Side-chain changes in a minibinder against a GntR C-terminal domain

The site is a largely helical surface where leucine, methionine and phenylalanine lie beside charges of both signs. A binder must cover the oily side chains without stranding their polar neighbors. The target is a GntR C-terminal domain-containing protein from Phyllobacteriaceae, and the binder is a helical minibinder of 79 residues.

Target sequence: MSMTRIMQAVAASQGSSDLFVLLRRLMDAGPTDTLLVRQIIEPQAAAAAVSNGNGADIEAIRAAHEKALNAATLHDFEHWDAVLHRSIFAATRNELLINLQDVLAAIREKPSWLRIKNKVITRAVQQKYTREHGAIVEAIAARNAQAAHDAMKLHLQSVTLDMFPQ

Starting binder: DDDDDDDEDNFVFLSFLLRMLRRAASKRNLPLAQAAADSMEQAYEEIKKNGGSSPEALKAYESLIEEAEEILEELEKEQ

Structure prediction before any mutation:
Amino acid sequence: MSMTRIMQAVAASQGSSDLFVLLRRLMDAGPTDTLLVRQIIEPQAAAAAVSNGNGADIEAIRAAHEKALNAATLHDFEHWDAVLHRSIFAATRNELLINLQDVLAAIREKPSWLRIKNKVITRAVQQKYTREHGAIVEAIAARNAQAAHDAMKLHLQSVTLDMFPQ
Amino acid sequence: DDDDDDDEDNFVFLSFLLRMLRRAASKRNLPLAQAAADSMEQAYEEIKKNGGSSPEALKAYESLIEEAEEILEELEKEQ
């Protein structure tokens, strides 16, 4: 191996190591910090989805919501809830927002999150969240950016109170 | 128990890296796809070094690694 190839391999290894460290640190985020970030960015992402999403994007959002409505188990509900949020962020057509959502989604898949969700998300809470999701989806379908923002904000406030009651 | 949580945490992290790799490949971004795959290899080597993973978990991790290798191979053909 020539010295040039060795130097190129070292540079590639350094870039991968920096990415690994960053992702490890992001994945260590706790539930409280994660919900705060969601409250900051997700209402704005819902509004951006109105502005930037096309008809196919809206149909993907509706489909995910309908699947969550019809979920037979909490596990299936959680799956389609994640797809719904991912579909809303996809509709923003903003790659940075989409990447941030992928990080938030991965953090929420951790066992520590699952344990909190299993204690909190009763059938009654699941039904409440599907109604709150309905308001978000209808606002996006109606192309009402302010209503989409406000509905997502209210939903995340509801989630925060359920997960961390005062 | 705690061992099952560690296995699930590892699977979540590797799965996240694989999703990053898939998206980089869909945009034909070979440098980013390679960086994601390298991160998966680093994570898997750390998992093996630490020990304590069930045989089922190790098999699941290896399946994710194999998918990553397949995606990179196809992307390199397209370059």

Every structure and binding effect here is computed, and none is measured. All substitutions are in the binder. Each candidate is made from the parent sequence, the best design so far, and compared with it.

The first candidate changes F to Y at position 13 and F to L at position 16, both in helix 1. F13 packs against target F20, L23, R24 and M27, and F16 against target L23, D102, V103 and A106. According to the prediction, this variant binds far worse than the parent sequence. No reliable pose emerges. Burying the tyrosine hydroxyl could be costly, but the two effects are not separated.

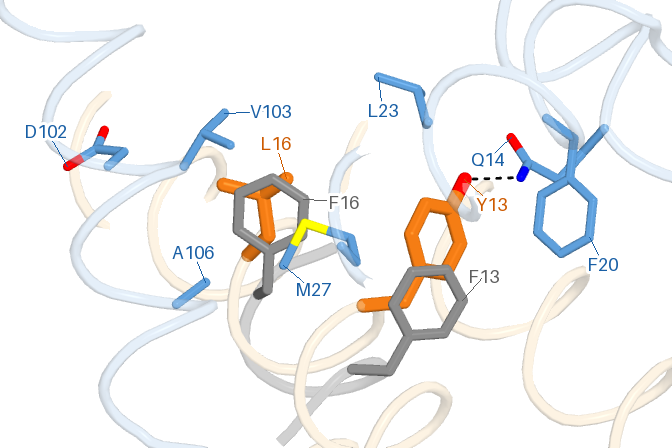
F16L and F13Y near target F20, L23, M27 and V103, with old side chains gray, new ones orange and target residues blue. Throughout, dashed lines are the polar contacts of just the one model drawn; the discussion ignores those that don't recur across predictions.

Next come F to M at position 16, R to W at 23, Q to L at 42 and A to F at 43. Besides the F16 contacts, these sites supply bonds from R23 to target N99 and D102, while Q42 and, marginally, A43 meet target F20. The modelled interface binds worse. Its placement is uncertain, so no single cause stands out.

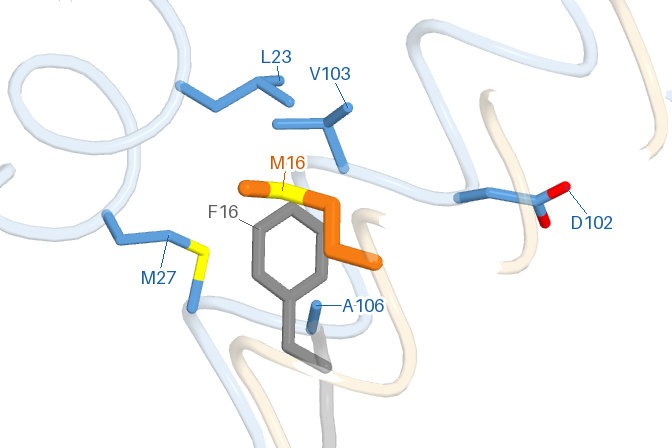
F16M with target L23, M27, D102, V103 and A106.

F to T at position 13 removes the ring lying against target F20, L23, R24 and M27. The computed result is tighter binding, and this becomes the parent sequence. Threonine keeps those partners except M27. Binder D6 gains a salt bridge to target R24, while binder D5 loses its bridge to target R115. The smaller side chain may let helix 1 settle differently.

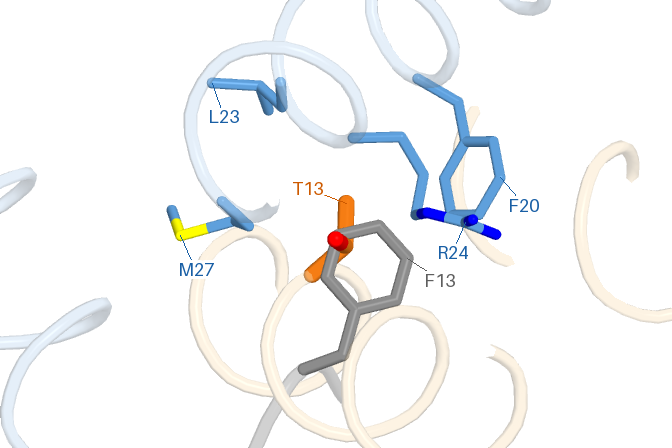
F13T with target F20, L23, R24 and M27.

R to K at position 19 alters a helix 1 residue paired with target E109. Versus the parent sequence, it is predicted to bind about equally well and is not kept. Lysine preserves the salt bridge, suggesting that either positive group serves.

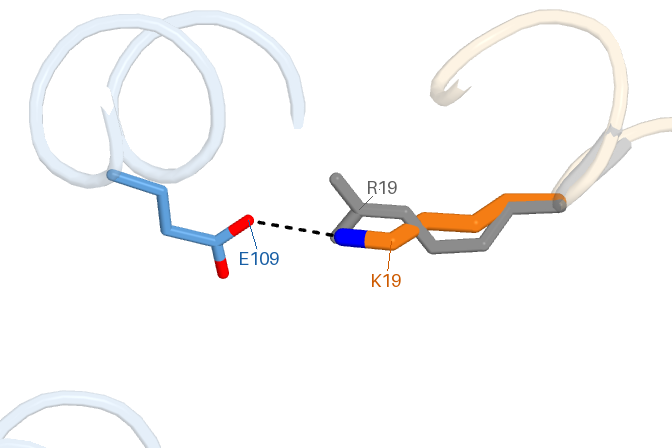
R19K with target E109, the old binder laid onto the new pose.

Another candidate has N to V at position 10 and S to Y at 39. N10 hydrogen-bonds to target R24, and S39, in helix 2, to the backbone of target S16. With these introduced, we expect much looser binding. The model finds no dependable pose. Valine's side chain cannot hydrogen-bond and tyrosine is far longer than serine, so either could be responsible.

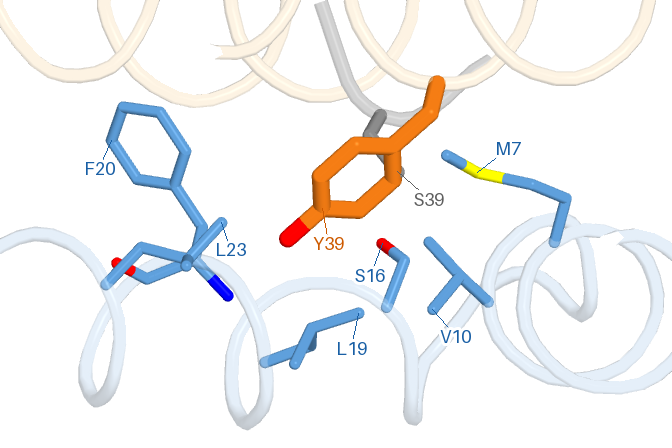
S39Y with target S16, L19, F20 and L23.

A to F at position 35 and I to V at 47 change helix 2 residues that only graze target S16 and F20, respectively. The predicted binding verdict is unfavorable. F35 reaches target G15 and L19, and V47 makes no lasting contact. Binder S39 and Q42 lose their hydrogen bonds to the target backbone at S16 and S17, perhaps because the ring displaces the helix.

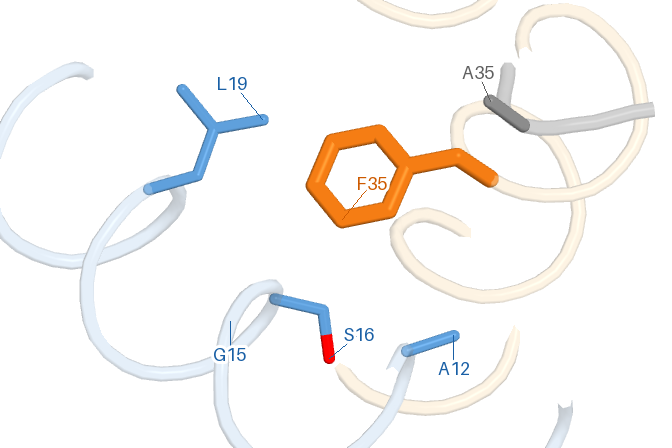
A35F with target A12, G15, S16 and L19.

V to S at position 12 accompanies T to F at 13. V12 rests on target M27, A106 and K110, and T13 on target F20, L23 and R24. The prediction has this variant binding far worse, without a trustworthy pose. It reverses the earlier threonine gain and also gives up valine's nonpolar surface, and both may matter.

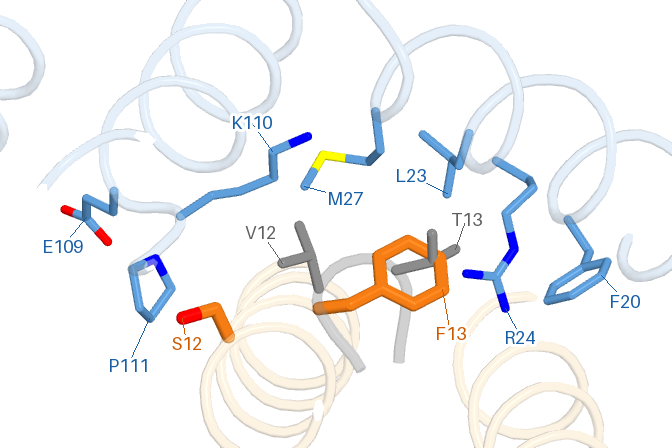
T13F and V12S with target F20, L23, M27, E109 and K110.

R to L at position 23 is paired with A to F at 43. R23 forms salt bridges with target E95 and D102, though it also lies near the positive target R86, and A43 sits against target F20. The computed interface binds far worse and has no well-defined pose. Lost charge pairing or crowding at position 43 could explain this.

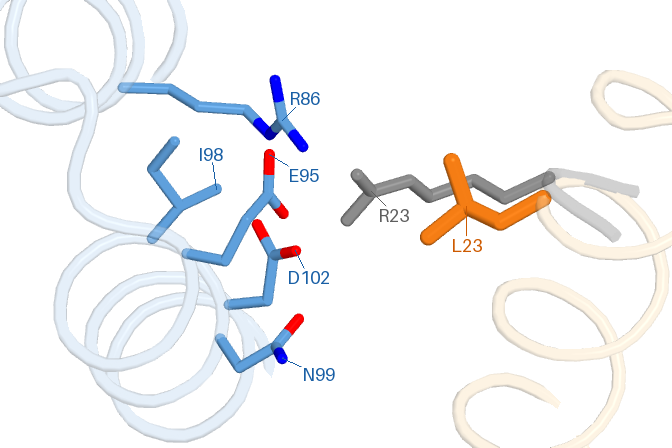
R23L with target R86, E95, N99 and D102, the variant laid onto the earlier design's pose.

N to H at position 10 and Q to N at 42 come next. N10 hydrogen-bonds to target R24, while Q42 lies against target S16 and hydrogen-bonds to target S17. The calculation gives much weaker binding and no convincing pose. Both replacements are polar, which suggests that reach or geometry matters at one or both sites.

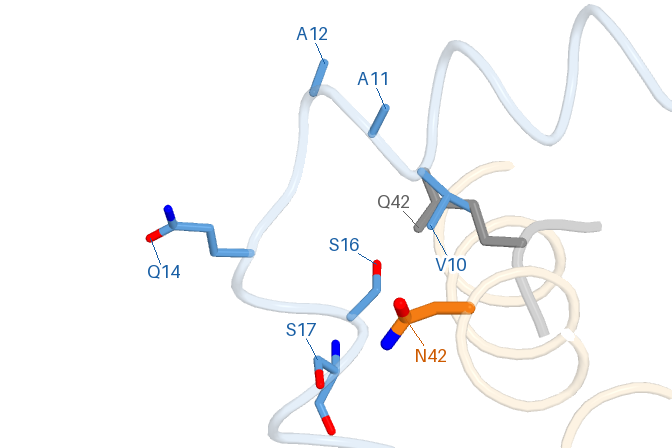
Q42N with target A11, Q14, S16 and S17.

F to L at position 16 now joins D to G at 38. F16 covers target L23, M27, D102, V103 and A106, while D38 just brushes target S16. Versus the parent sequence, the pair is predicted to bind better, and both are carried forward. L16 keeps those partners except M27, and G38 grazes target V10 and A11. Binder L17 gains target F20, while binder R19 trades its bridge to target E109 for packing on D102. Leucine appears sufficient here, though the gain may come from either change.

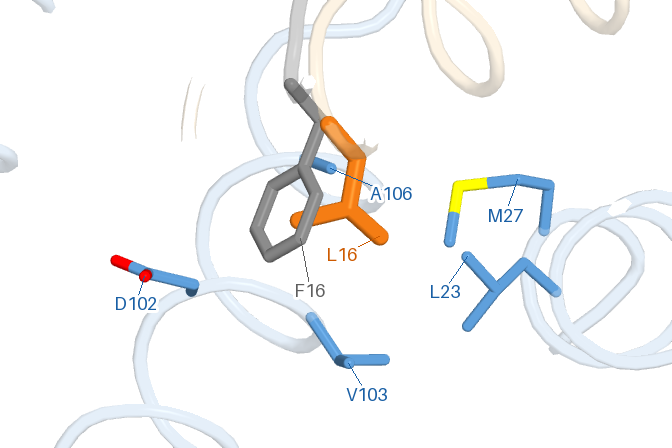
F16L with target L23, M27, D102, V103 and A106.

T to F at position 13 is tried with E to F at 41. T13 contacts target F20, L23 and R24, and E41, in helix 2, contacts target A11. With these introduced, we expect tighter binding, and both enter the parent sequence. F13 regains target M27, F41 lies across target M7, Q8 and A11, and binder D5 recovers its bridge to target R115. Added nonpolar coverage at 41 may help, and the preferred size at 13 may depend on neighbors such as L16.

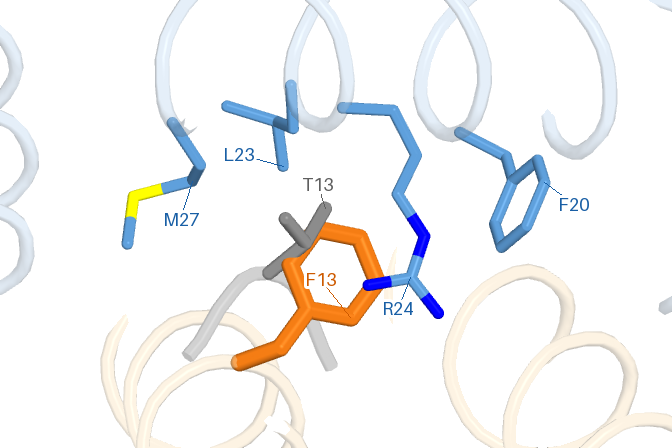
T13F with target F20, L23, R24 and M27.

The next candidate combines E to R at position 8, A to I at 35, E to S at 45 and E to R at 46. E8 touches target P111, the A35 backbone hydrogen-bonds to target S16, E45 has no consistent partner, and E46 lies on target F20. The modelled binding verdict is favorable, and all four are kept. R8 adds a salt bridge and a backbone hydrogen bond with target E109. I35 adds packing on target G15 and L19, R46 stays on target F20, and S45 remains unengaged. Charge pairing and closer packing plausibly contribute, but neither is isolated.

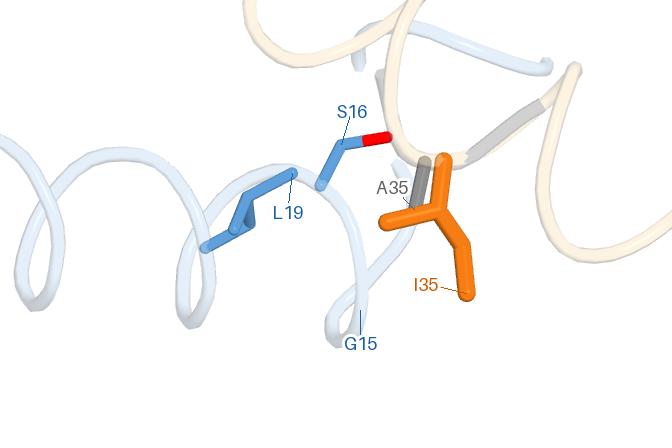
A35I with target G15, S16 and L19.

F to Y at position 41 adds a hydroxyl to the ring resting on target M7. According to the prediction, binding is essentially no different, and the parent sequence stays. Y41 also reaches target Q8 and A11 and hydrogen-bonds to Q8. That bond may only repay the hydroxyl's lost contact with water.

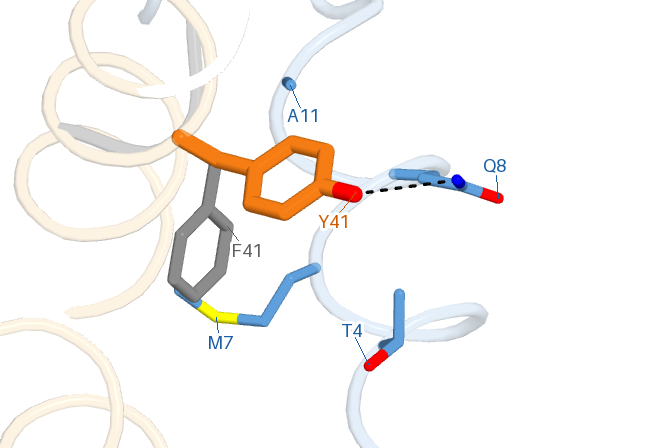
F41Y with target T4, M7, Q8 and A11.

V to I at position 12 enlarges a side chain touching target A106 and E109. The modelled interface binds about the same, so valine stays. I12 adds target K110 while binder D9 loses target P111, possibly an even exchange.

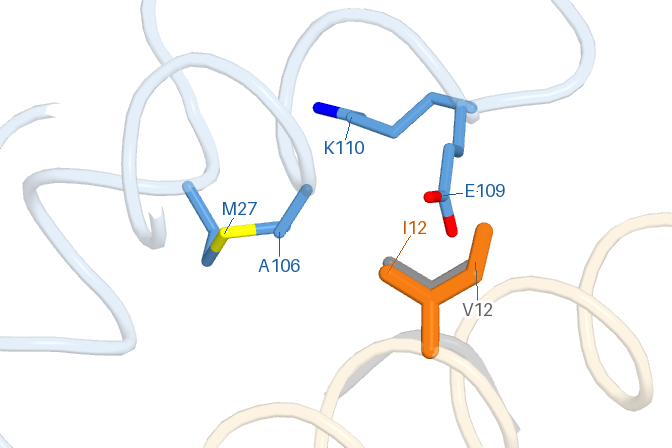
V12I with target M27, A106, E109 and K110.

V to I at position 12, beside target A106 and E109, is then combined with S to V at 39. S39 packs against target L19 and F20 and hydrogen-bonds to the target S16 backbone. The computed result is much weaker binding. V39 keeps the packing but loses the hydrogen bond, and binder R8 loses its bonds to target E109. Since I12 alone is about neutral, position 39 is the likely cause, pointing to a need for serine's small size or hydroxyl.

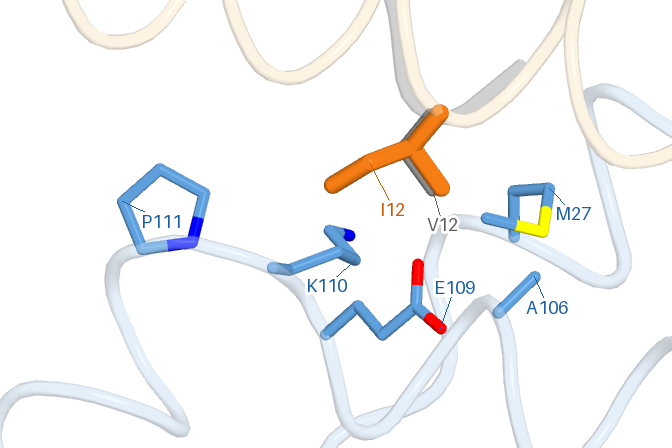
V12I with target M27, A106, E109, K110 and P111.

Another candidate changes D to E at position 5, L to M at 17, I to V at 35 and E to P at 73. D5 meets target P111 and R115, L17 target L19 and L23, I35 target G15, S16 and L19, and E73 target M3. Versus the parent sequence, it is predicted to bind worse. Partners persist, except that M17 exchanges target L19 for F20, so contacts explain little. Proline may disturb helix 3.

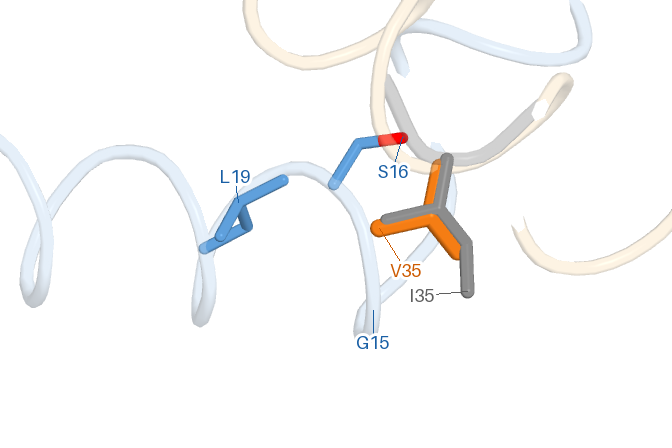
I35V with target G15, S16 and L19.

L to E at position 17 comes with E to R at 69. L17 packs against target L19 and L23, and E69, in helix 3, against target M7. With these introduced, we expect far looser binding. No credible pose remains. A carboxylate against two leucines is a likely penalty, though the charge reversal at 69 may contribute.

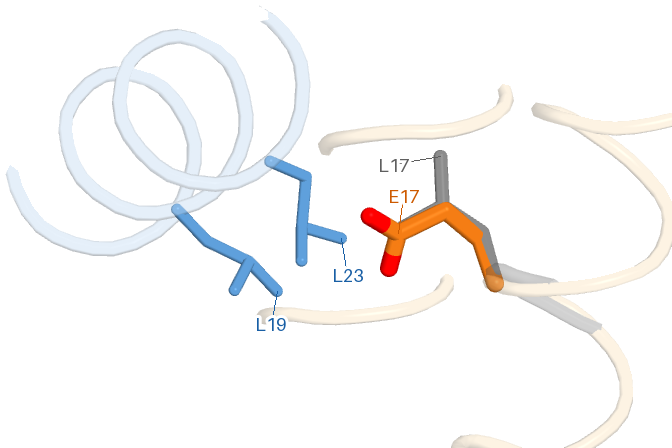
L17E with target L19 and L23, the variant laid onto the earlier design's pose.

The best design carries E8R, F16L, A35I, D38G, E41F, E45S and E46R, with position 13 back at phenylalanine. It is predicted to bind far better than the start, with a confidently modelled interface.

Final binder: DDDDDDDRDNFVFLSLLLRMLRRAASKRNLPLAQIAAGSMFQAYSRIKKNGGSSPEALKAYESLIEEAEEILEELEKEQ

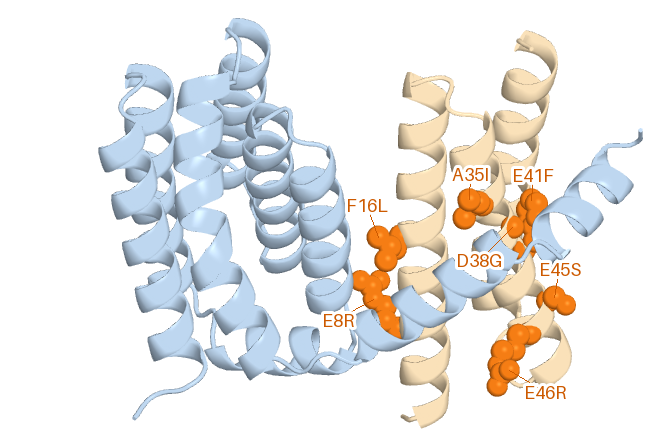
The final complex, target pale blue and binder pale orange, with side chains that differ from the start as orange spheres.

The predictions favor a nonpolar face on helix 1, with binder V12, F13, L16, L17 and M20 covering the patch around target L19, F20, L23, M27, V103 and A106. Position 13 can also take threonine, depending on context. Opposite charges line the rim, where binder D5, R8, R23 and K27 meet target R115, E109, D102 and E95, respectively.

On helix 2, the favored design places a branched nonpolar residue at 35 against target G15 and L19, and either phenylalanine or tyrosine at 41 against target M7. It keeps serine at 39 and glutamine at 42 for hydrogen bonds around target S16 and S17.

Replacing S39 with a larger or nonpolar residue is the clearest thing to avoid. On evidence from combined substitutions only, the predictions also discourage a charge at 17, serine at 12, a hydrophobic replacement at 23, a shorter amide at 42, phenylalanine at 35 or 43, and proline within helix 3.